The target is a DUF4252 domain-containing protein from Bacteroidia.

Target sequence: MKKTLSILSLIFLFTTVVEAQTIDKFFKKYSNDDNFEYISVGKGMMKFASIFTDYSVLTDGTLETVSSLKVLKLKKESATETLSDKFTKEIEKLIEKGDFETSLEKRDKNSRTYIYKRVDKRANADVIVYSKDITGVSVVWLKGKTSQEEAERFQEEKATKGKEE

Starting binder: SEEEIREKLKEIIERLKRLAEESGNSQAKALVEVAEENIGSNIPVLLLLSLAAAAVLFENDSELSEEIEELFKEMREVKKEMKQ

In silico complex, binder last:
Amino acid sequence: MKKTLSILSLIFLFTTVVEAQTIDKFFKKYSNDDNFEYISVGKGMMKFASIFTDYSVLTDGTLETVSSLKVLKLKKESATETLSDKFTKEIEKLIEKGDFETSLEKRDKNSRTYIYKRVDKRANADVIVYSKDITGVSVVWLKGKTSQEEAERFQEEKATKGKEE
Amino acid sequence: SEEEIREKLKEIIERLKRLAEESGNSQAKALVEVAEENIGSNIPVLLLLSLAAAAVLFENDSELSEEIEELFKEMREVKKEMKQ
């Protein structure tokens, strides 16, 4: 009986860790890579910055609070076609597999910007800003909390899309 | 108007660029570059990136603090315009 409970706990933990860590694992993989500039703005500074801005307004109702902002930028001097394509494909796969909703797609002559959002049942939210131009590729990750209303809206739309497919 | 707000943010970003170059802070330079990549896109994203760049400079370069405080005030005014 005790061994059975331990096995079930390990299986549950492994499954949960794999799903929960796709964004975090992506950022951790590249944060130690000298080809990338990594910027991490923690909870304390984000709280200070909230004096000057309203995150709900900034994120079109997606985030009421922001606990973390992280940036990965491929350095211009390291931006080979091979590395840029590898990084881009991993971003796209992260988005495709992660239950993200597209919030914005903007294309200019020389650049593309995509904004993706994901909200769980506990009102935890992730916002990804993915930018590509001829000189670079960058990803911004905002982590925070949303409203209960937005969490319910997101879960309702996710359930509806699941049924249609 | 959205166009007026975008022009104000462009001016703020250009000032942040000069401050980042003056400080030599590579993270602030990278944030300014990301903001420039997004200059034609979502205004809330531009303001957030500008705020992050200013925060990095403020935390890491006390000699720039007065000018950065002025930039925080300008970004607060942009935020007020966005609510209207």

All structures and outcomes here are computed predictions, and none has been measured experimentally.

## Step 1: A30E

Binder Ala30, in helix 2, rests against Ile39 on a target strand. What does a glutamate do here?

The variant is inferior to the starting design by the score, and the model cannot place it reliably. A charge probably suits neither the greasy Ile39 nor the target's nearby Glu37.

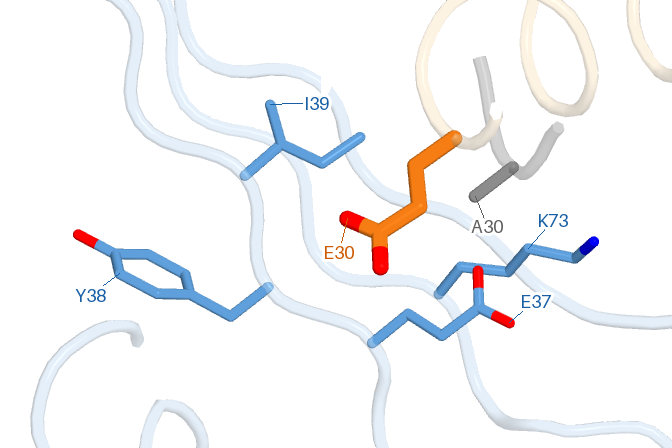
A30E near target Glu37, Tyr38, Ile39 and Lys73, with the old side chain gray, the new one orange and target residues blue. Here and below, any dashes link polar atoms that lie close in one sampled model; the description keeps to bonds found in a majority of the models.

## Step 2: Q27M+F58L+R76S

Binder Gln27 grazes target Ile39, Phe58 leans on target Phe48, and Arg76 brushes target Ile51 and Phe52. How does replacing all three fare?

By the model, binding is less likely. The pose is too uncertain to interpret, and no single substitution can be blamed.

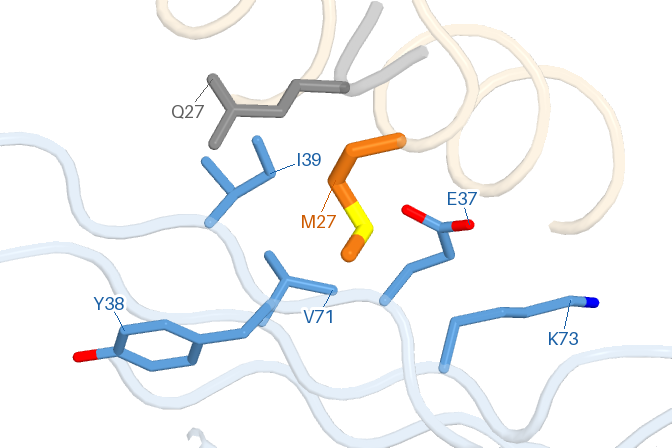
Q27M near target Glu37, Ile39 and Val71.

## Step 3: E59M

Binder Glu59, in helix 3, lies against target Met45. How does a second methionine compare?

It is inferior by the score, with no dependable pose. Glutamate may suit a partly exposed site, though there are no reliable contacts to confirm this.

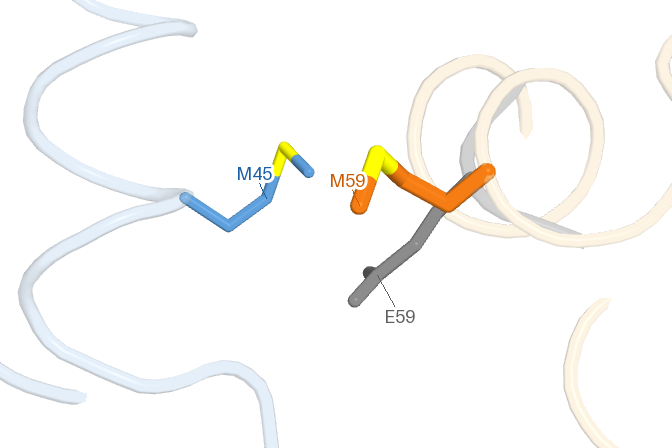
E59M laid onto the parent's pose beside target Met45.

## Step 4: S26P+A30L+P44A

Binder Ser26 has no lasting target contact, Ala30 meets target Ile39, and Pro44 skims target Leu58. What follows from changing them together?

This design is far superior by the score and becomes the parent. Leu30 spans target Glu37, Tyr38, Ile39, Val71 and Lys73, while Ala44 settles against Leu58 and Pro26 stays clear. Binder Val34, Leu48 and Lys79 also gain contacts. Leucine's wider coverage of the strands is a plausible reason, but its contribution is not isolated.

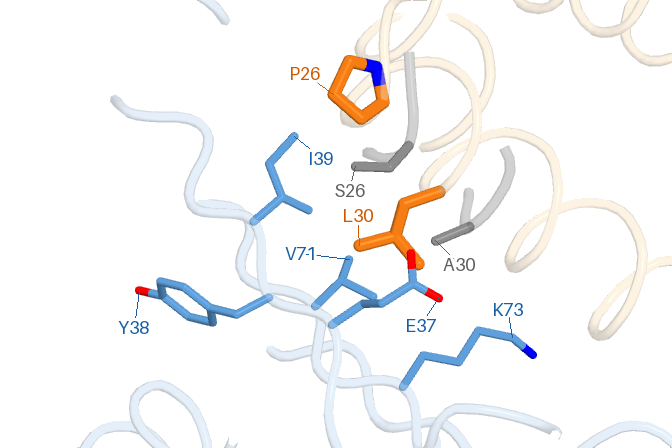
A30L and S26P, with target Glu37, Tyr38, Ile39, Val71 and Lys73.

## Step 5: E33D+L48D+R76V

Binder Glu33 touches target Lys73 near the like-charged target Glu37. Binder Leu48 contacts target Tyr55 and Val66, and Arg76 meets target Thr53. What do two aspartates and a valine bring?

The model finds the variant less likely to bind than the parent. Asp33 hardly reaches Lys73, Val76 keeps Thr53, and Asp48 lies against target Leu142. Binder Ala44 shifts from target Leu58 to Thr62. Burying a charge at 48 is the likeliest cost among the three.

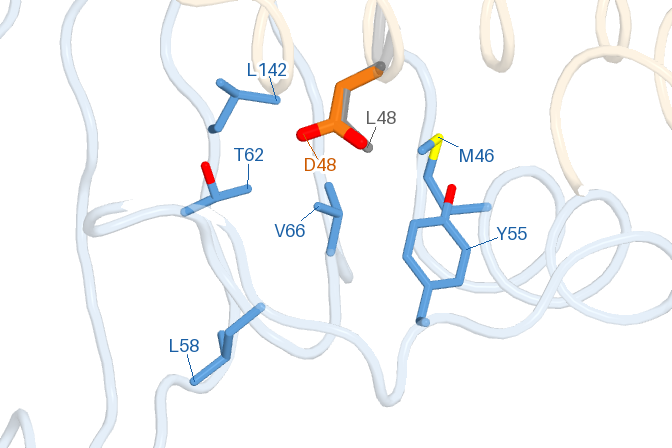
L48D among target Tyr55, Leu58, Val66 and Leu142.

## Step 6: G40N

Binder Gly40, in a loop, hydrogen-bonds through its backbone to target Lys106. What happens when it gains a side chain?

The result is far inferior by the score. The hydrogen bond survives, but binder Leu48 loses target Val66 and Lys79 loses target Tyr55. These distant losses might reflect a shifted pose in this parent; nothing local explains the drop.

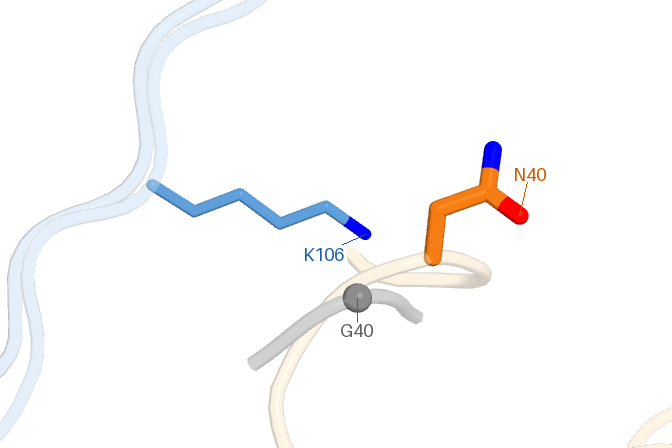
G40N beside target Lys106.

## Step 7: E59Y

Binder Glu59 still rests on target Met45. How does an aromatic ring fare there?

Binding becomes much less likely, by the model. Tyr59 keeps Met45 and binder Leu47 gains target Leu58, but binder Val34, Glu37 and Leu48 lose target Val71, Ser138 and Val66, respectively. As with methionine, a less polar residue brings no benefit, and the ring may nudge the binder out of position.

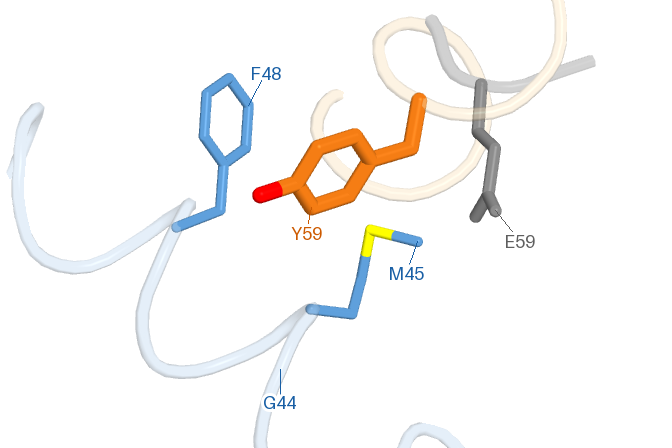
E59Y near target Gly44, Met45 and Phe48.

## Step 8: L49M

Binder Leu49, in helix 3, sits against Val140 on a target strand. What does an unbranched hydrophobic side chain change?

By the score, the variant is far inferior. Met49 still meets Val140, and binder Lys79 gains target Thr53, so the contacts do not explain it. Leucine's branched shape may simply fit better.

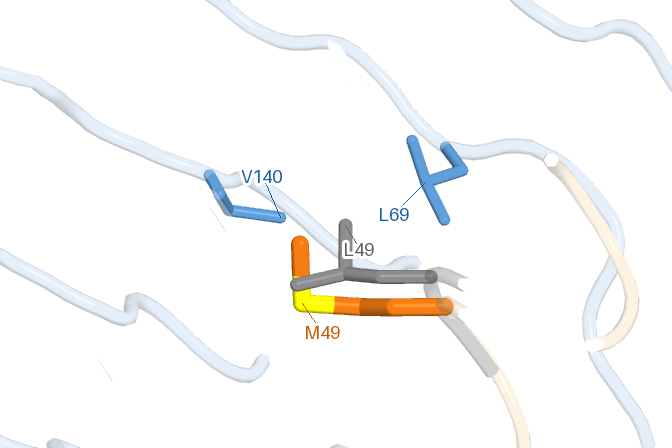
L49M with target Leu69 and Val140.

## Step 9: L30A+L31K+L47Q

Binder Leu30 covers the strand patch around target Ile39, Leu31 also touches Ile39, and Leu47 grazes target Tyr55. What comes of exchanging these three leucines?

The design is far less likely to bind, by the model, which settles on no trustworthy pose. Lost hydrophobic cover and a charge beside Ile39 are plausible causes, though the effects cannot be separated.

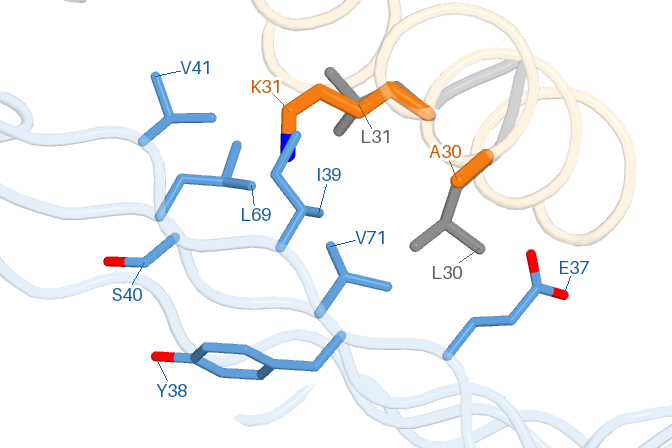
L30A and L31K laid onto the parent's pose near target Ile39, Val41 and Val71.

## Step 10: K79L

Binder Lys79, in helix 4, lies along target Tyr55 and Val57. How does leucine compare?

Leucine is superior by the score, and this variant becomes the parent. Leu79 contacts target Thr53, Asp54, Val57 and Leu58. Binder Ser41, Leu47 and Ala55 gain contacts, while Val34 and Leu48 each give one up. A compact, uncharged side chain probably nestles better against Val57 and Leu58.

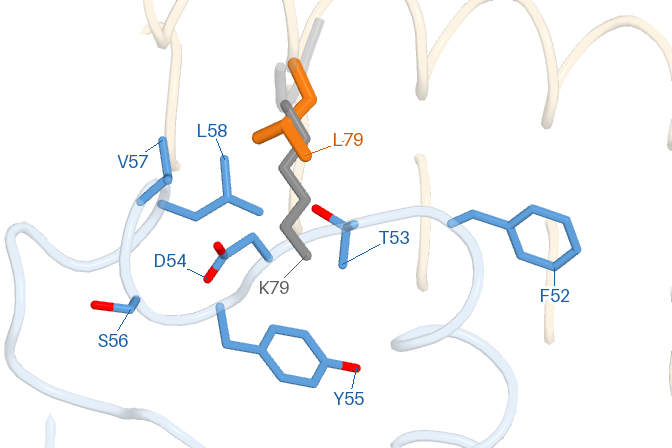
K79L beside target Thr53, Asp54, Tyr55, Val57 and Leu58.

## Step 11: E37M

Binder Glu37, in helix 2, forms a salt bridge with target Lys73. What is the effect of trading it for methionine?

The model rates binding more likely, so E37M is carried forward. Met37 keeps touching Lys73 and reaches target Ser131, Asp133, Val137 and Ser138, while binder Val34 gains Ser138. Broader contact, without a negative charge near Asp133, seems to outweigh the lost salt bridge.

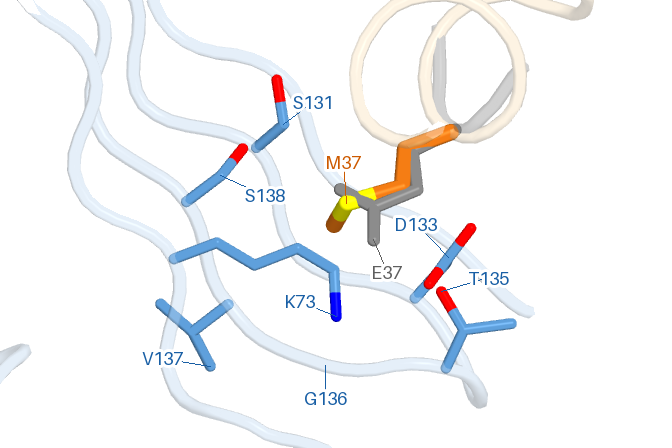
E37M with target Lys73, Ser131, Asp133, Val137 and Ser138.

## Step 12: G40N

Binder Gly40 retains its backbone hydrogen bond to target Lys106. What does asparagine do now that the parent carries Leu79 and Met37?

The two designs are about level by the score, and the parent stays. The bond persists, and binder Leu51 gains target Ala49. The earlier penalty apparently depends on the rest of the binder, so glycine is not a strict requirement.

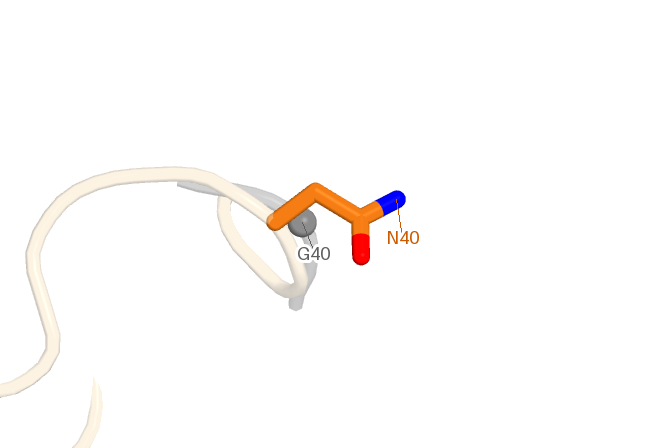
G40N, with no target residue close enough to be drawn.

## Step 13: L31I

Binder Leu31 rests on target Ile39. Does moving the side chain's branch point matter?

By the model, binding is about as likely as before, and Leu31 is kept. Ile31 holds the same contact, binder Val34 regains target Val71, and binder Ser41 now hydrogen-bonds to target Thr113. Either isomer seems to cover Ile39 adequately.

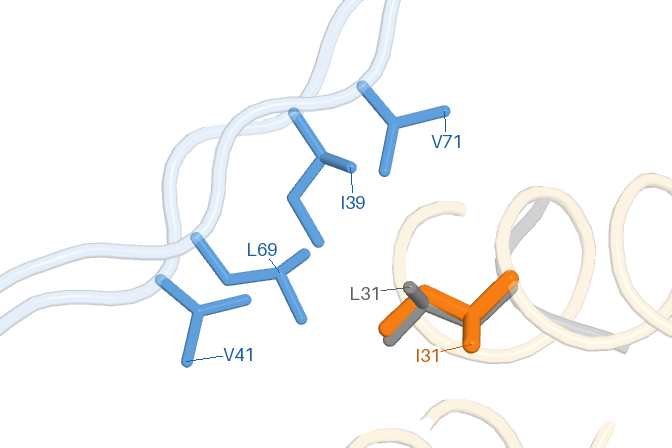
L31I near target Ile39, Val41, Leu69 and Val71.

## Step 14: M37Q+G40W+L47F

Binder Met37 stretches from target Lys73 to Ser138, Gly40 bonds to target Lys106, and Leu47 meets target Leu58. How do an amide and two aromatics fare?

The score shows little difference, leaving the parent in place. Gln37 hydrogen-bonds to target Asp133, Ser138 and the backbone of Gly136. Trp40 keeps the backbone bond, and Phe47 keeps Leu58. Polar bonds may replace methionine's packing, although gains and losses among the three could cancel.

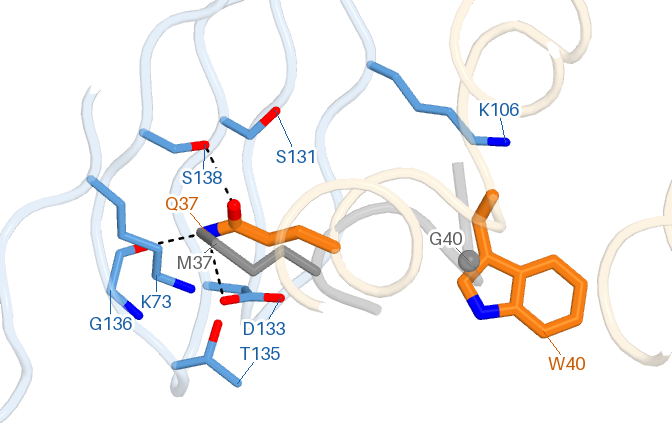
M37Q and G40W with target Lys106, Ser131, Asp133, Gly136 and Ser138.

## Step 15: F58L

Binder Phe58, in helix 3, presses against target Phe48. What does leucine do here on its own?

It is inferior by the score. The new leucine makes no stable target contact, and binder Leu48, Ala55 and Met82 lose target Tyr55, Phe48 and Leu58, respectively. The ring's reach probably helps seat the target's helices, which may also bear on step 2.

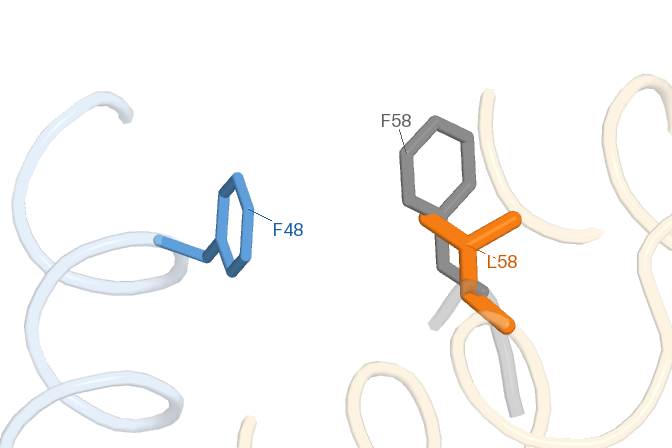
F58L opposite target Phe48.

## Step 16: V45I+L47A+E59D

Binder Val45, Leu47 and Glu59 touch target Val129, Leu58 and Met45, respectively. What follows from enlarging the first and shortening the others?

The variant is less likely to bind, by the model. Ile45 and Asp59 keep their partners, but Ala47 only skims Leu58. Binder Leu48 loses target Leu69, and Leu79 loses target Val57. Thinner packing at 47 is a reasonable suspect, though it is not tested alone.

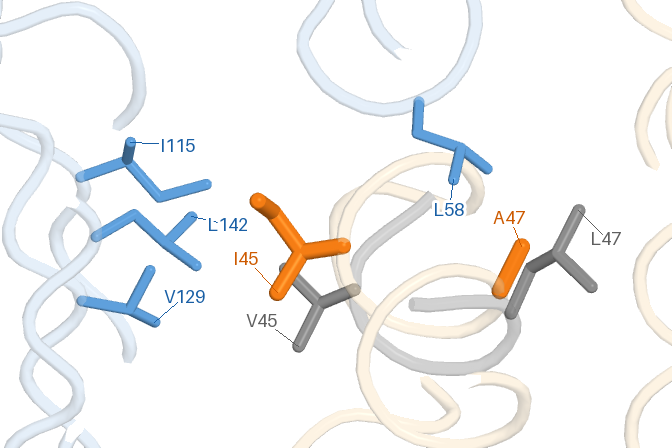
V45I and L47A near target Leu58, Ile115, Val129 and Leu142.

## The resulting design

The best design comes from step 11 and carries S26P+A30L+E37M+P44A+K79L. It is far superior to the start by the score, with a confidently predicted interface.

Final binder: SEEEIREKLKEIIERLKRLAEESGNPQAKLLVEVAEMNIGSNIAVLLLLSLAAAAVLFENDSELSEEIEELFKEMREVLKEMKQ

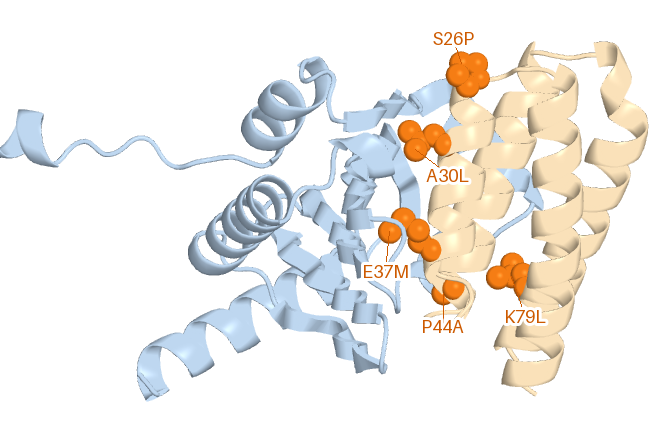
The final complex, with the target pale blue, the binder pale orange and side chains that differ from the start as orange spheres.

Against this target, the predictions favor broad hydrophobic cover of both strands and helices. On the strands, they favor leucine at binder position 30 and leucine or isoleucine at 31, over target Ile39, and Leu49 against target Val140. Position 37 suits a long, neutral side chain reaching target Ser131 and Ser138: methionine, or possibly glutamine.

Against the helices, they favor binder Phe58 on target Phe48, Leu79 beside target Val57, and Glu59 by target Met45. Large hydrophobic residues at 47 and 48, around target Leu58, also appear preferable, though that evidence comes from combined substitutions. Position 40 bonds to target Lys106 through its backbone, and glycine is the safest choice across parents.

The predictions argue against charge at 30, and probably at 31 and 48. They also disfavor methionine at 49, leucine at 58, and methionine or tyrosine at 59.